# Editing a minibinder against a regulator of competence-specific genes

The surface covered by the binder in this study spans several strands and loops of its target, along with part of a helix. The target is a regulator of competence-specific genes from Actinomyces, possibly a single domain of it. All structures and binding effects described here are computed; none is measured.

Target sequence: MTPMATDSKDERRSADTALVRELLDGLAPLRCRARAMFGAWMIYVDDKPLCIVDNGEVFIKRSTADALFEGIAQLAPPYPGAKDYWLLDGALLRASPDRVRELVAAVADALPEPKRRPAPPASR

Starting binder: PLPELSPAEIERYEPLAQQFWFENPGEVEAAAREEGLDDPPLEPPSPEEEERVFRVMVALIRARQQ

Predicted complex (target, then binder):
């Protein structure tokens, strides 16, 4: 539970961390990881960077799956001057985590594979 | 090597690096991996870690300006 009476940077970071953990829990069993920077989080699904969490808001990358977001999300930049992402409604995030997972999975499926060399084998 | 940044450079590059990260997250991730900063735990990075990735992004931005 995040204290609501305090405005410190550490408490804003803690609130976003809790949101990211709840988001990732709802995204199971998708293969997710996250990296934080600038007070924001980038979420990777199947190694594809596709979701930004910033200041309590969740943004999803545009893709050929954009039609799924029409009528349920707004295009907005995660910060001034950025390209538009789909800004999800807080009500959708809180009430419909399974629907959010379906949207995220569709975007992950729609995005091209990362243009990276294969990771070195982990097995011996 | 990663650039060292003055306070004025940090202020100037912060919005540019944020934009670069949102637009090029795969490139940032690849460069951070080369710096040994890949696969962080699901927790906010330390200030030192965050600064190093920021410097990675400044290096990438400067390279594109050449």
């Amino acid at each position: 539970m995040t204290p609501m009476a305090t405005d410190s940077k550490d408490e804003r970071r803690s609130a976003d961390t809790a949101l990211v953990r709840e988001l990732l829990d709802g995204l199971a069993p998708l293969r997710c990881r996250a990296r934080a920077m600038f007070g924001a989080w980038m979420i990777y699904v199947d190694d594809k960077p596709l979701c930004i969490v910033d200041n309590g808001e969740v943004f999803i990358k545009r893709s050929t799956a954009d039609a799924l977001f029409e009528g349920i999300a707004q295009l907005a930049p995660p910060y001034p001057g950025a390209k538009d992402y789909w800004l999800l409604d807080g009500a959708l995030l809180r009430a419909s985590p399974d629907r959010v997972r379906e949207l995220v999975a569709a975007v992950a499926d729609a995005l091209p594979e990362p243009k990276r060399r294969p990771a070195p084998p982990a097995s011996r | 090597p990663l650039p060292e940044l003055s306070p004025a450079e940090i202020e100037r590059y912060e919005p540019l690096a944020q934009q670069f990260w949102f637009e090029n997250p795969g490139e940032v991730e690849a460069a951070a991996r080369e710096e040994g900063l890949d696969d962080p735990p699901l927790e906010p990075p330390s200030p030192e870690e965050e600064e190093r990735v920021f410097r990675v992004m400044v290096a990438l931005i400067r390279a594109r300006q050449q």

The starting design, a 66-residue minibinder, has no reliably predicted placement on the target. Each mutant is built on the best design so far and compared with it.

## G26L and L42D

In terms of binding, G26L with L42D presumably makes the binder superior to the starting design. A defined pose emerges, with L26 in the second helix grazing target P114 and the loop residue D42 brushing target R33 and A34. Such faint contacts explain little, though replacing glycine may steady the helix. Both edits are kept.

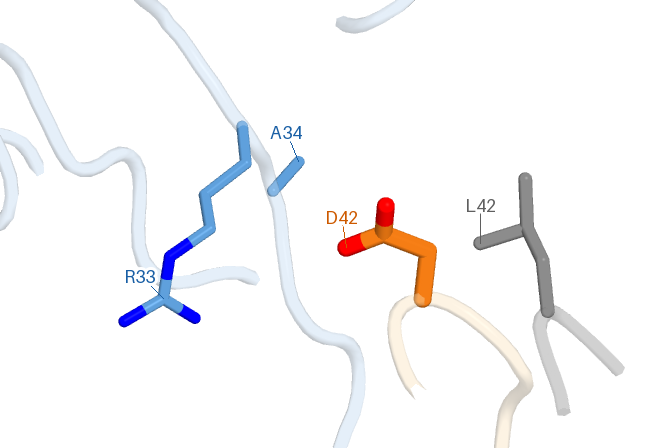
L42D near target R33 and A34, with the old binder laid onto the new pose (old side chain gray, new orange, target residues blue). Here and below, any dashes link polar atoms that lie close in one sampled model; the description keeps to bonds found in a majority of the models.

## Q18Y and F22Y

Q18Y and F22Y likely give a poorer binder than the best design so far. In the first helix, Y18 reaches target F38, A40 and Y79 but lacks the glutamine's hydrogen bond to the F38 backbone. Y22 retains target I52 while losing A40 and Y79, perhaps because its hydroxyl fits this largely nonpolar site badly. The pair is dropped.

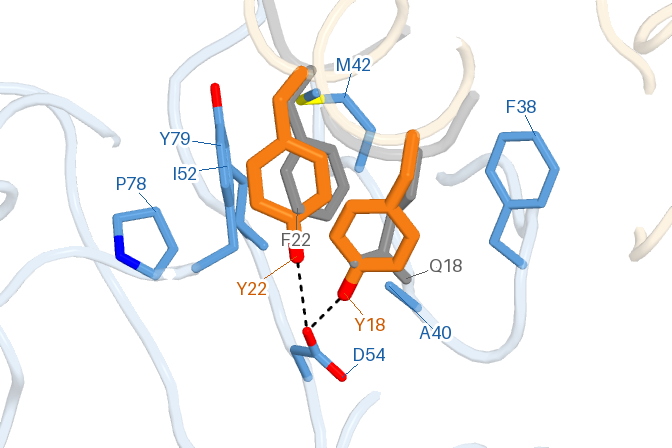
Q18Y and F22Y among target F38, A40, I52 and Y79.

## Q19S and W21Y

Against the target, the Q19S and W21Y form is predicted to perform worse, and is set aside. No dependable pose remains. Binder Q19 had rested on target Y79, and W21 had covered target R35 through F38 and A40 through M42. Tyrosine's smaller ring may be unable to fill that space.

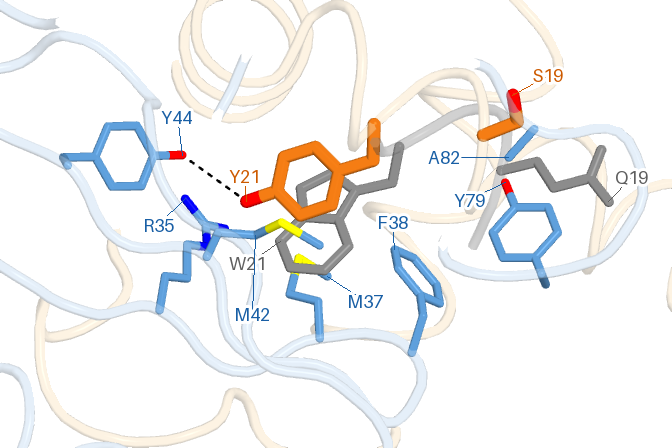
Q19S and W21Y with target R35, M37, F38, M42 and Y79.

## F22G and E50N

With F22G and E50N, predicted binding comes out far weaker, so neither is retained. The pose becomes uncertain. Glycine removes the ring that met target A40, I52 and Y79, while asparagine shortens a third-helix glutamate that lay along target M37 and F38 and hydrogen-bonded to the F38 backbone.

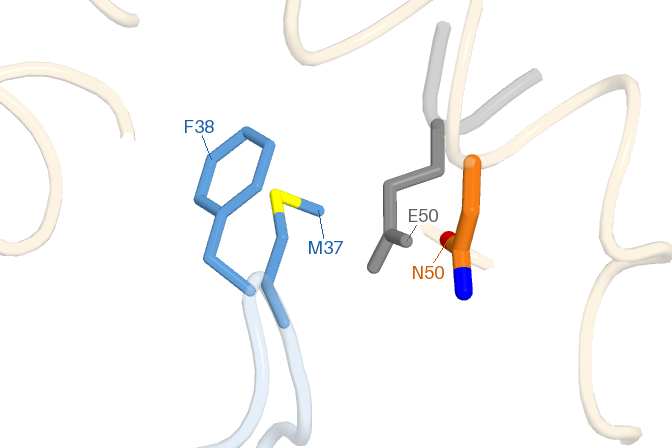
E50N beside target M37 and F38, with the mutant laid onto the earlier pose.

## P44Y and E49F

P44Y with E49F presumably makes the binder far superior to the best design so far. Neither original residue touched the target consistently. From the loop, binder Y44 now nestles against target R13, A36, G39 and W41, hydrogen-bonding to W41, while F49 in the third helix covers target M37. Both rings plausibly bury additional surface, and both are carried forward.

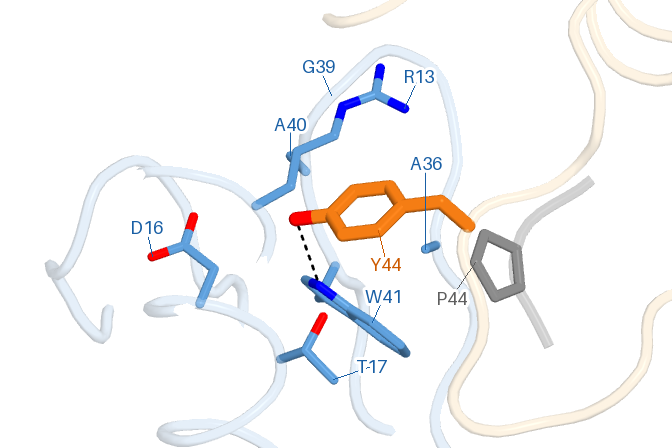
P44Y among target R13, A36, G39 and W41, with the old binder laid onto the new pose.

## E23R and E29F

E23R and E29F likely yield a much poorer binder and are discarded. The model no longer settles on a pose. Binder E23 had hydrogen-bonded to target Y79, and E29 had formed salt bridges with target R33 and R35, a pairing of charges that phenylalanine cannot supply.

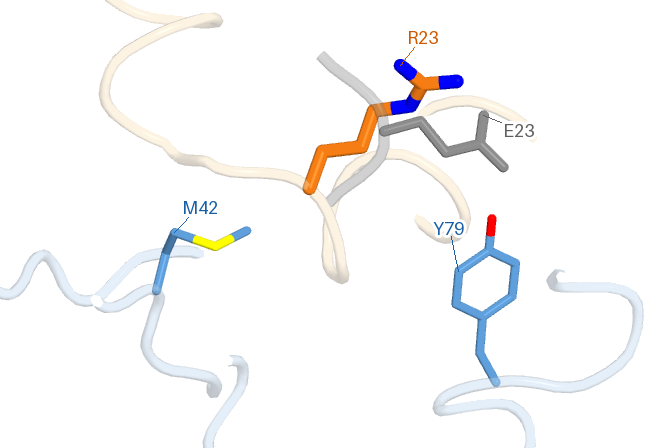
E23R near target M42 and Y79, with the mutant laid onto the earlier pose.

## F22Y and R33Q

The F22Y and R33Q form is expected to perform worse against the target, and is not adopted. Glutamine removes a positive charge near target R116, which ought to help. However, Y22 again loses target A40, and binder Q18 and E23 lose their hydrogen bonds, suggesting that tyrosine unsettles the first helix.

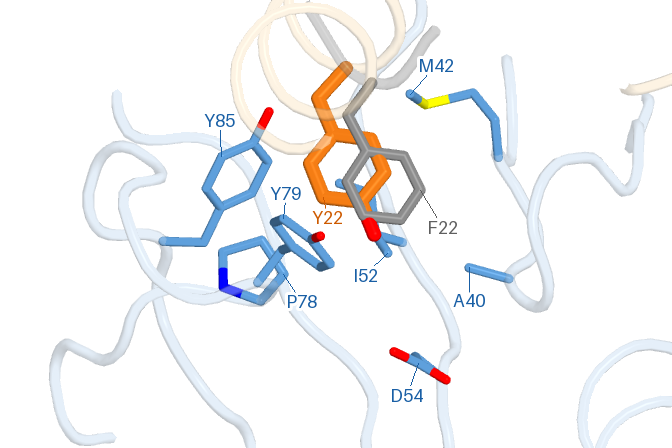
F22Y with target A40, I52, P78 and Y79.

## E23H and L26M

With E23H and L26M, computed binding comes out weaker, leaving the best design so far unchanged. H23 preserves the hydrogen bond to target Y79 and also leans on that residue. Leucine at binder position 26 had by now spanned target Y44, P49, P114 and R116, whereas the more flexible methionine meets only Y44, a plausible source of the loss.

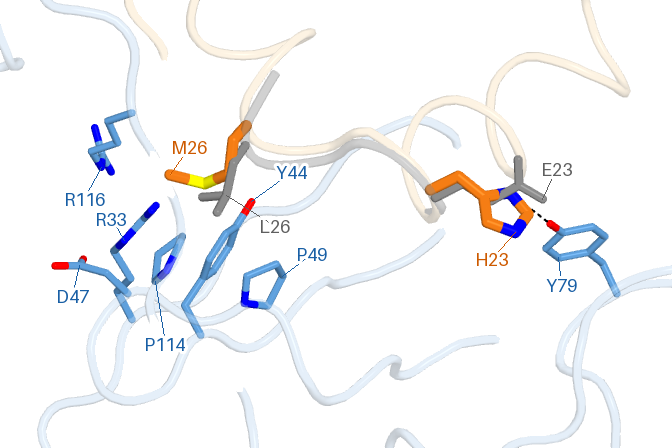
E23H and L26M with target Y44, P49, Y79, P114 and R116.

## E29N and E50R

For binding, E29N with E50R presumably leaves the binder far inferior, and the pair is rejected. No trustworthy pose is found. Neutral asparagine cannot form the salt bridges to target R33 and R35, and arginine reverses the charge of the residue that had bonded to the target's F38 backbone.

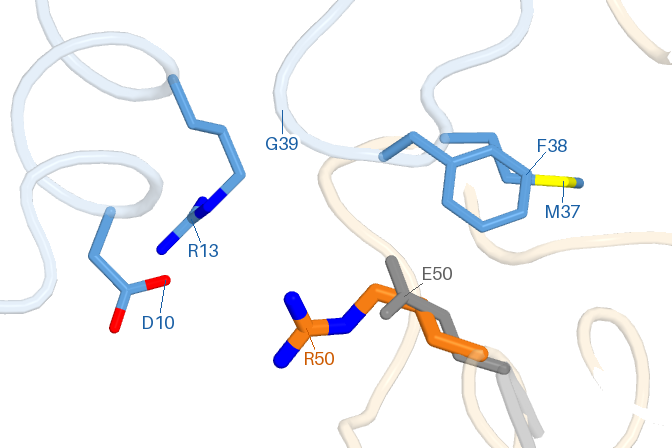
E50R near target R13, M37 and F38.

## D39P and F54I

D39P and F54I likely produce a better binder than the best design so far. In the loop, proline gives up a salt bridge to target R35 but lies against both R35 and M37, and may stiffen the chain. In the third helix, I54 maintains the contact with target F38. Both edits stay, although their contributions cannot be separated.

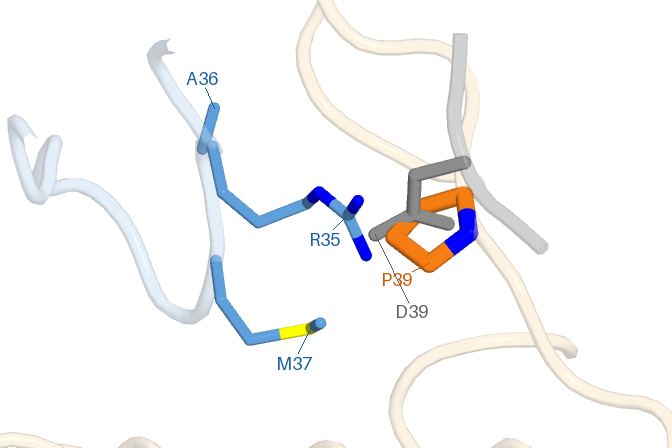
D39P beside target R35, A36 and M37.

## Q19A and Y44E

Against the target, the Q19A and Y44E form is modelled as performing worse, and goes no further. Binder A19 still touches target Y79. E44 gains a salt bridge with target R13 but abandons A36, G39 and W41, so the charge pair seems a poor substitute for the ring.

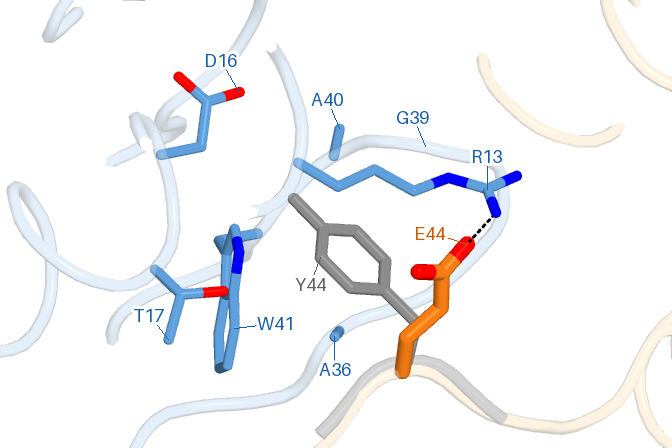
Y44E among target R13, A36, G39 and W41.

## A17P and P25K

With A17P and P25K, predicted binding comes out much weaker, and both are dropped. The binder's placement becomes unreliable. Proline may kink the first helix where A17 met target F38, while lysine puts a long, charged chain where compact P25 fitted against target M42 and P49.

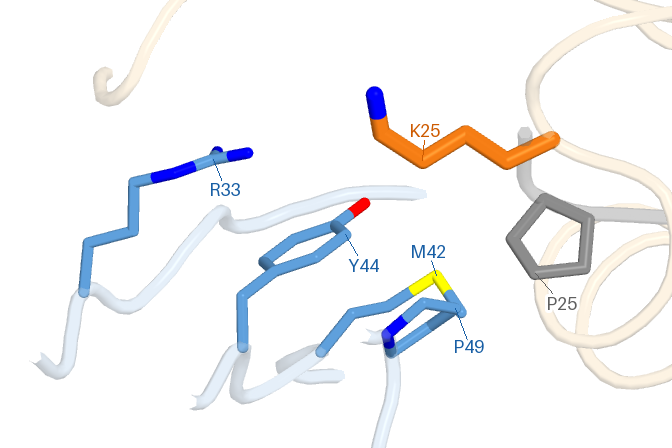
P25K near target M42, Y44 and P49.

## F22L and D42Q

F22L with D42Q presumably makes the binder superior in binding the target. L22 holds target A40, I52 and Y79, giving up only P78, so this site appears to need no aromatic ring. Where D42 only skimmed the surface, Q42 contacts target L24 and R124, hydrogen-bonds to the R124 backbone, and uses its own backbone to bond with target R21. This mutant becomes the best design so far.

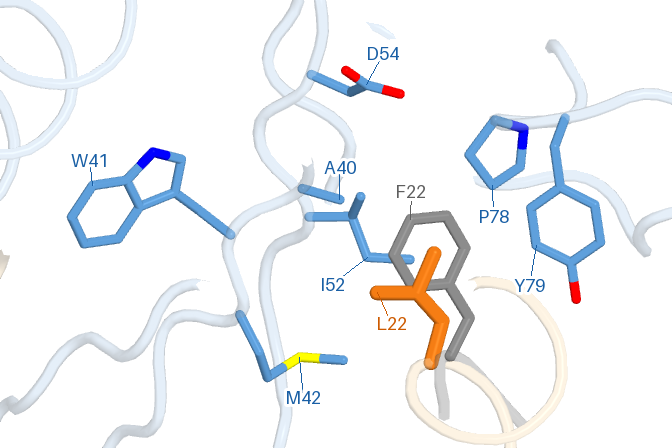
F22L with target A40, I52, P78 and Y79.

## E29A and Y44E

E29A and Y44E likely make a far poorer binder and are not kept. Alanine forfeits the salt bridge with target R33 and the hydrogen bond to target Y44. Binder E44 again loses target A36, G39 and W41, and this time sits near the like charge of target D10.

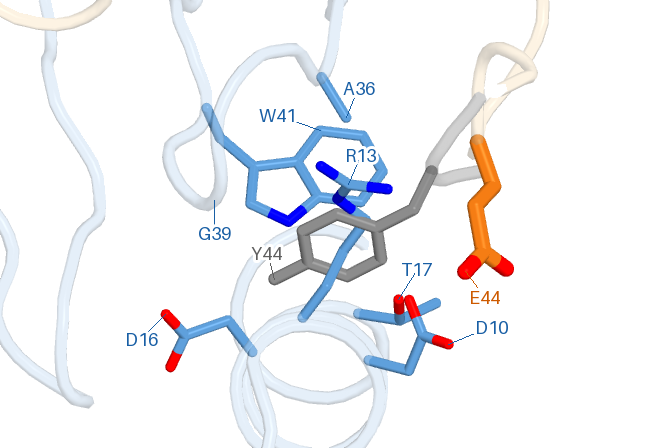
Y44E near target D10, R13, A36 and W41.

## L26A and E43I

The L26A and E43I form is predicted to perform worse against the target, and is set aside. Alanine seems too short to reach target Y44, P49 and P114 as leucine did. Binder position 43, in the loop, remains peripheral with either side chain.

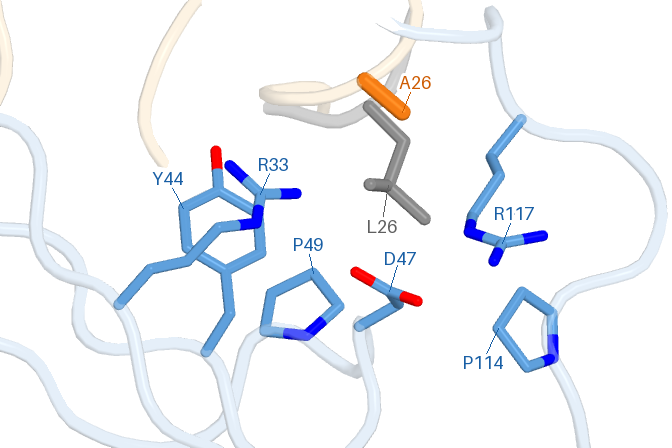
L26A facing target Y44, P49 and P114.

## Q19Y and Q42L

With Q19Y and Q42L, expected binding comes out weaker, so the best design so far stands. Binder Y19 adds no new partner beyond target Y79. L42 touches target R21 and L24, but the hydrogen bonds to R21 and R124 disappear, as does the one between binder Y44 and target W41.

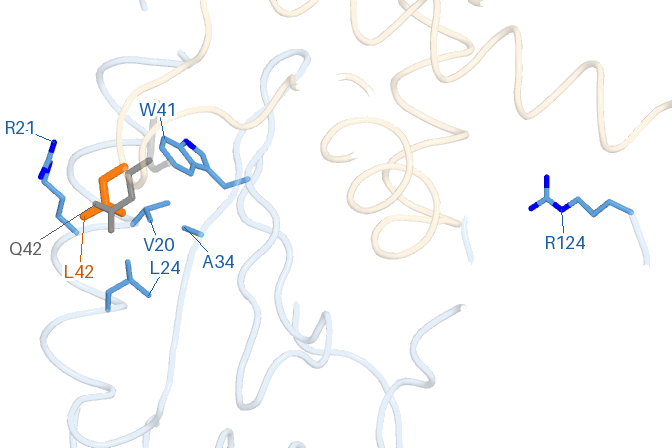
Q42L among target R21, L24 and R124.

## L26I and E43Y

In binding terms, L26I with E43Y presumably makes the binder far inferior, and neither is adopted. I26 keeps target P114 but loses Y44 and P49, perhaps because isoleucine branches closer to the backbone. Binder Y43 only grazes target A36 and W41. These changes do not fully explain so large a decline.

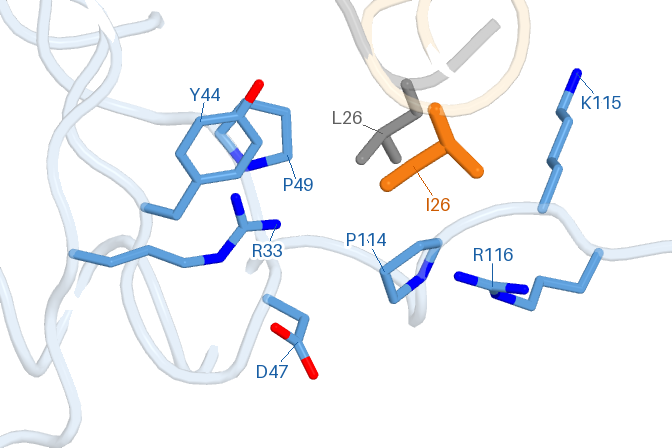
L26I with target Y44, P49 and P114.

## Q42I and E50D

Q42I and E50D likely give a much poorer binder and are discarded. The pose is no longer well defined. Isoleucine lacks glutamine's hydrogen-bonding amide, while aspartate preserves the charge of E50 but may be too short to reach the target's F38 backbone.

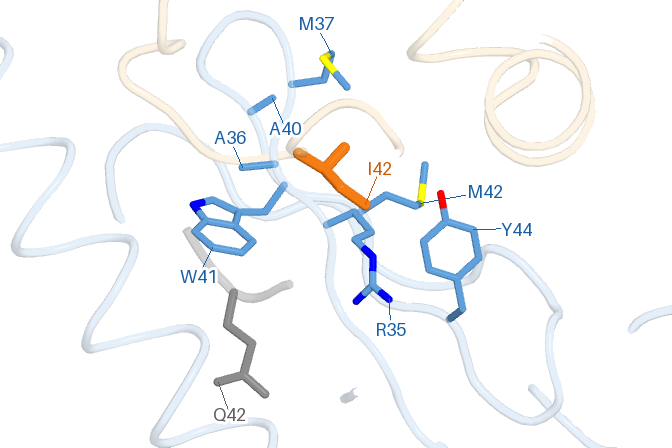
Q42I near target R35, A36 and W41, with the mutant laid onto the earlier pose.

## The resulting design

The best design overall carries F22L, G26L, D39P, L42Q, P44Y, E49F and F54I. It is predicted to bind far better than the start, with a well-defined interface.

Final binder: PLPELSPAEIERYEPLAQQFWLENPLEVEAAAREEGLDPPPQEYPSPEFEERVIRVMVALIRARQQ

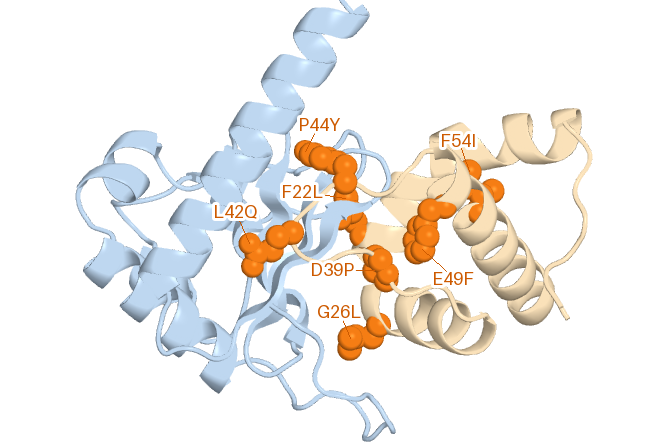
The final complex, with the target pale blue, the binder pale orange and side chains that differ from the start as orange spheres.

## What the target asks of a binder

Because edits come in pairs, preferences at single positions are inferences. The predictions favor broad nonpolar coverage of target M37 and F38, with binder W21 at the center and A17, P39, F49, V53, I54 and M57 around it. They favor leucine at binder position 22 against target A40, I52 and Y79, and a compact P25 followed by L26 over target Y44 and P49. Tyrosine at binder position 44 offers both a ring and a hydrogen bond to target W41.

The favored polar anchors are binder Q18 and E50 at the target's F38 backbone, E23 at target Y79, E29 at target R33 and Y44, and Q42 at target R21 and R124.

The predictions argue against glycine or tyrosine at binder position 22, alanine, methionine or isoleucine at 26, leucine or isoleucine at 42, and glutamate at 44. Above all, they favor leaving binder E29 and E50 intact, since every mutant that replaces either is predicted to bind far worse.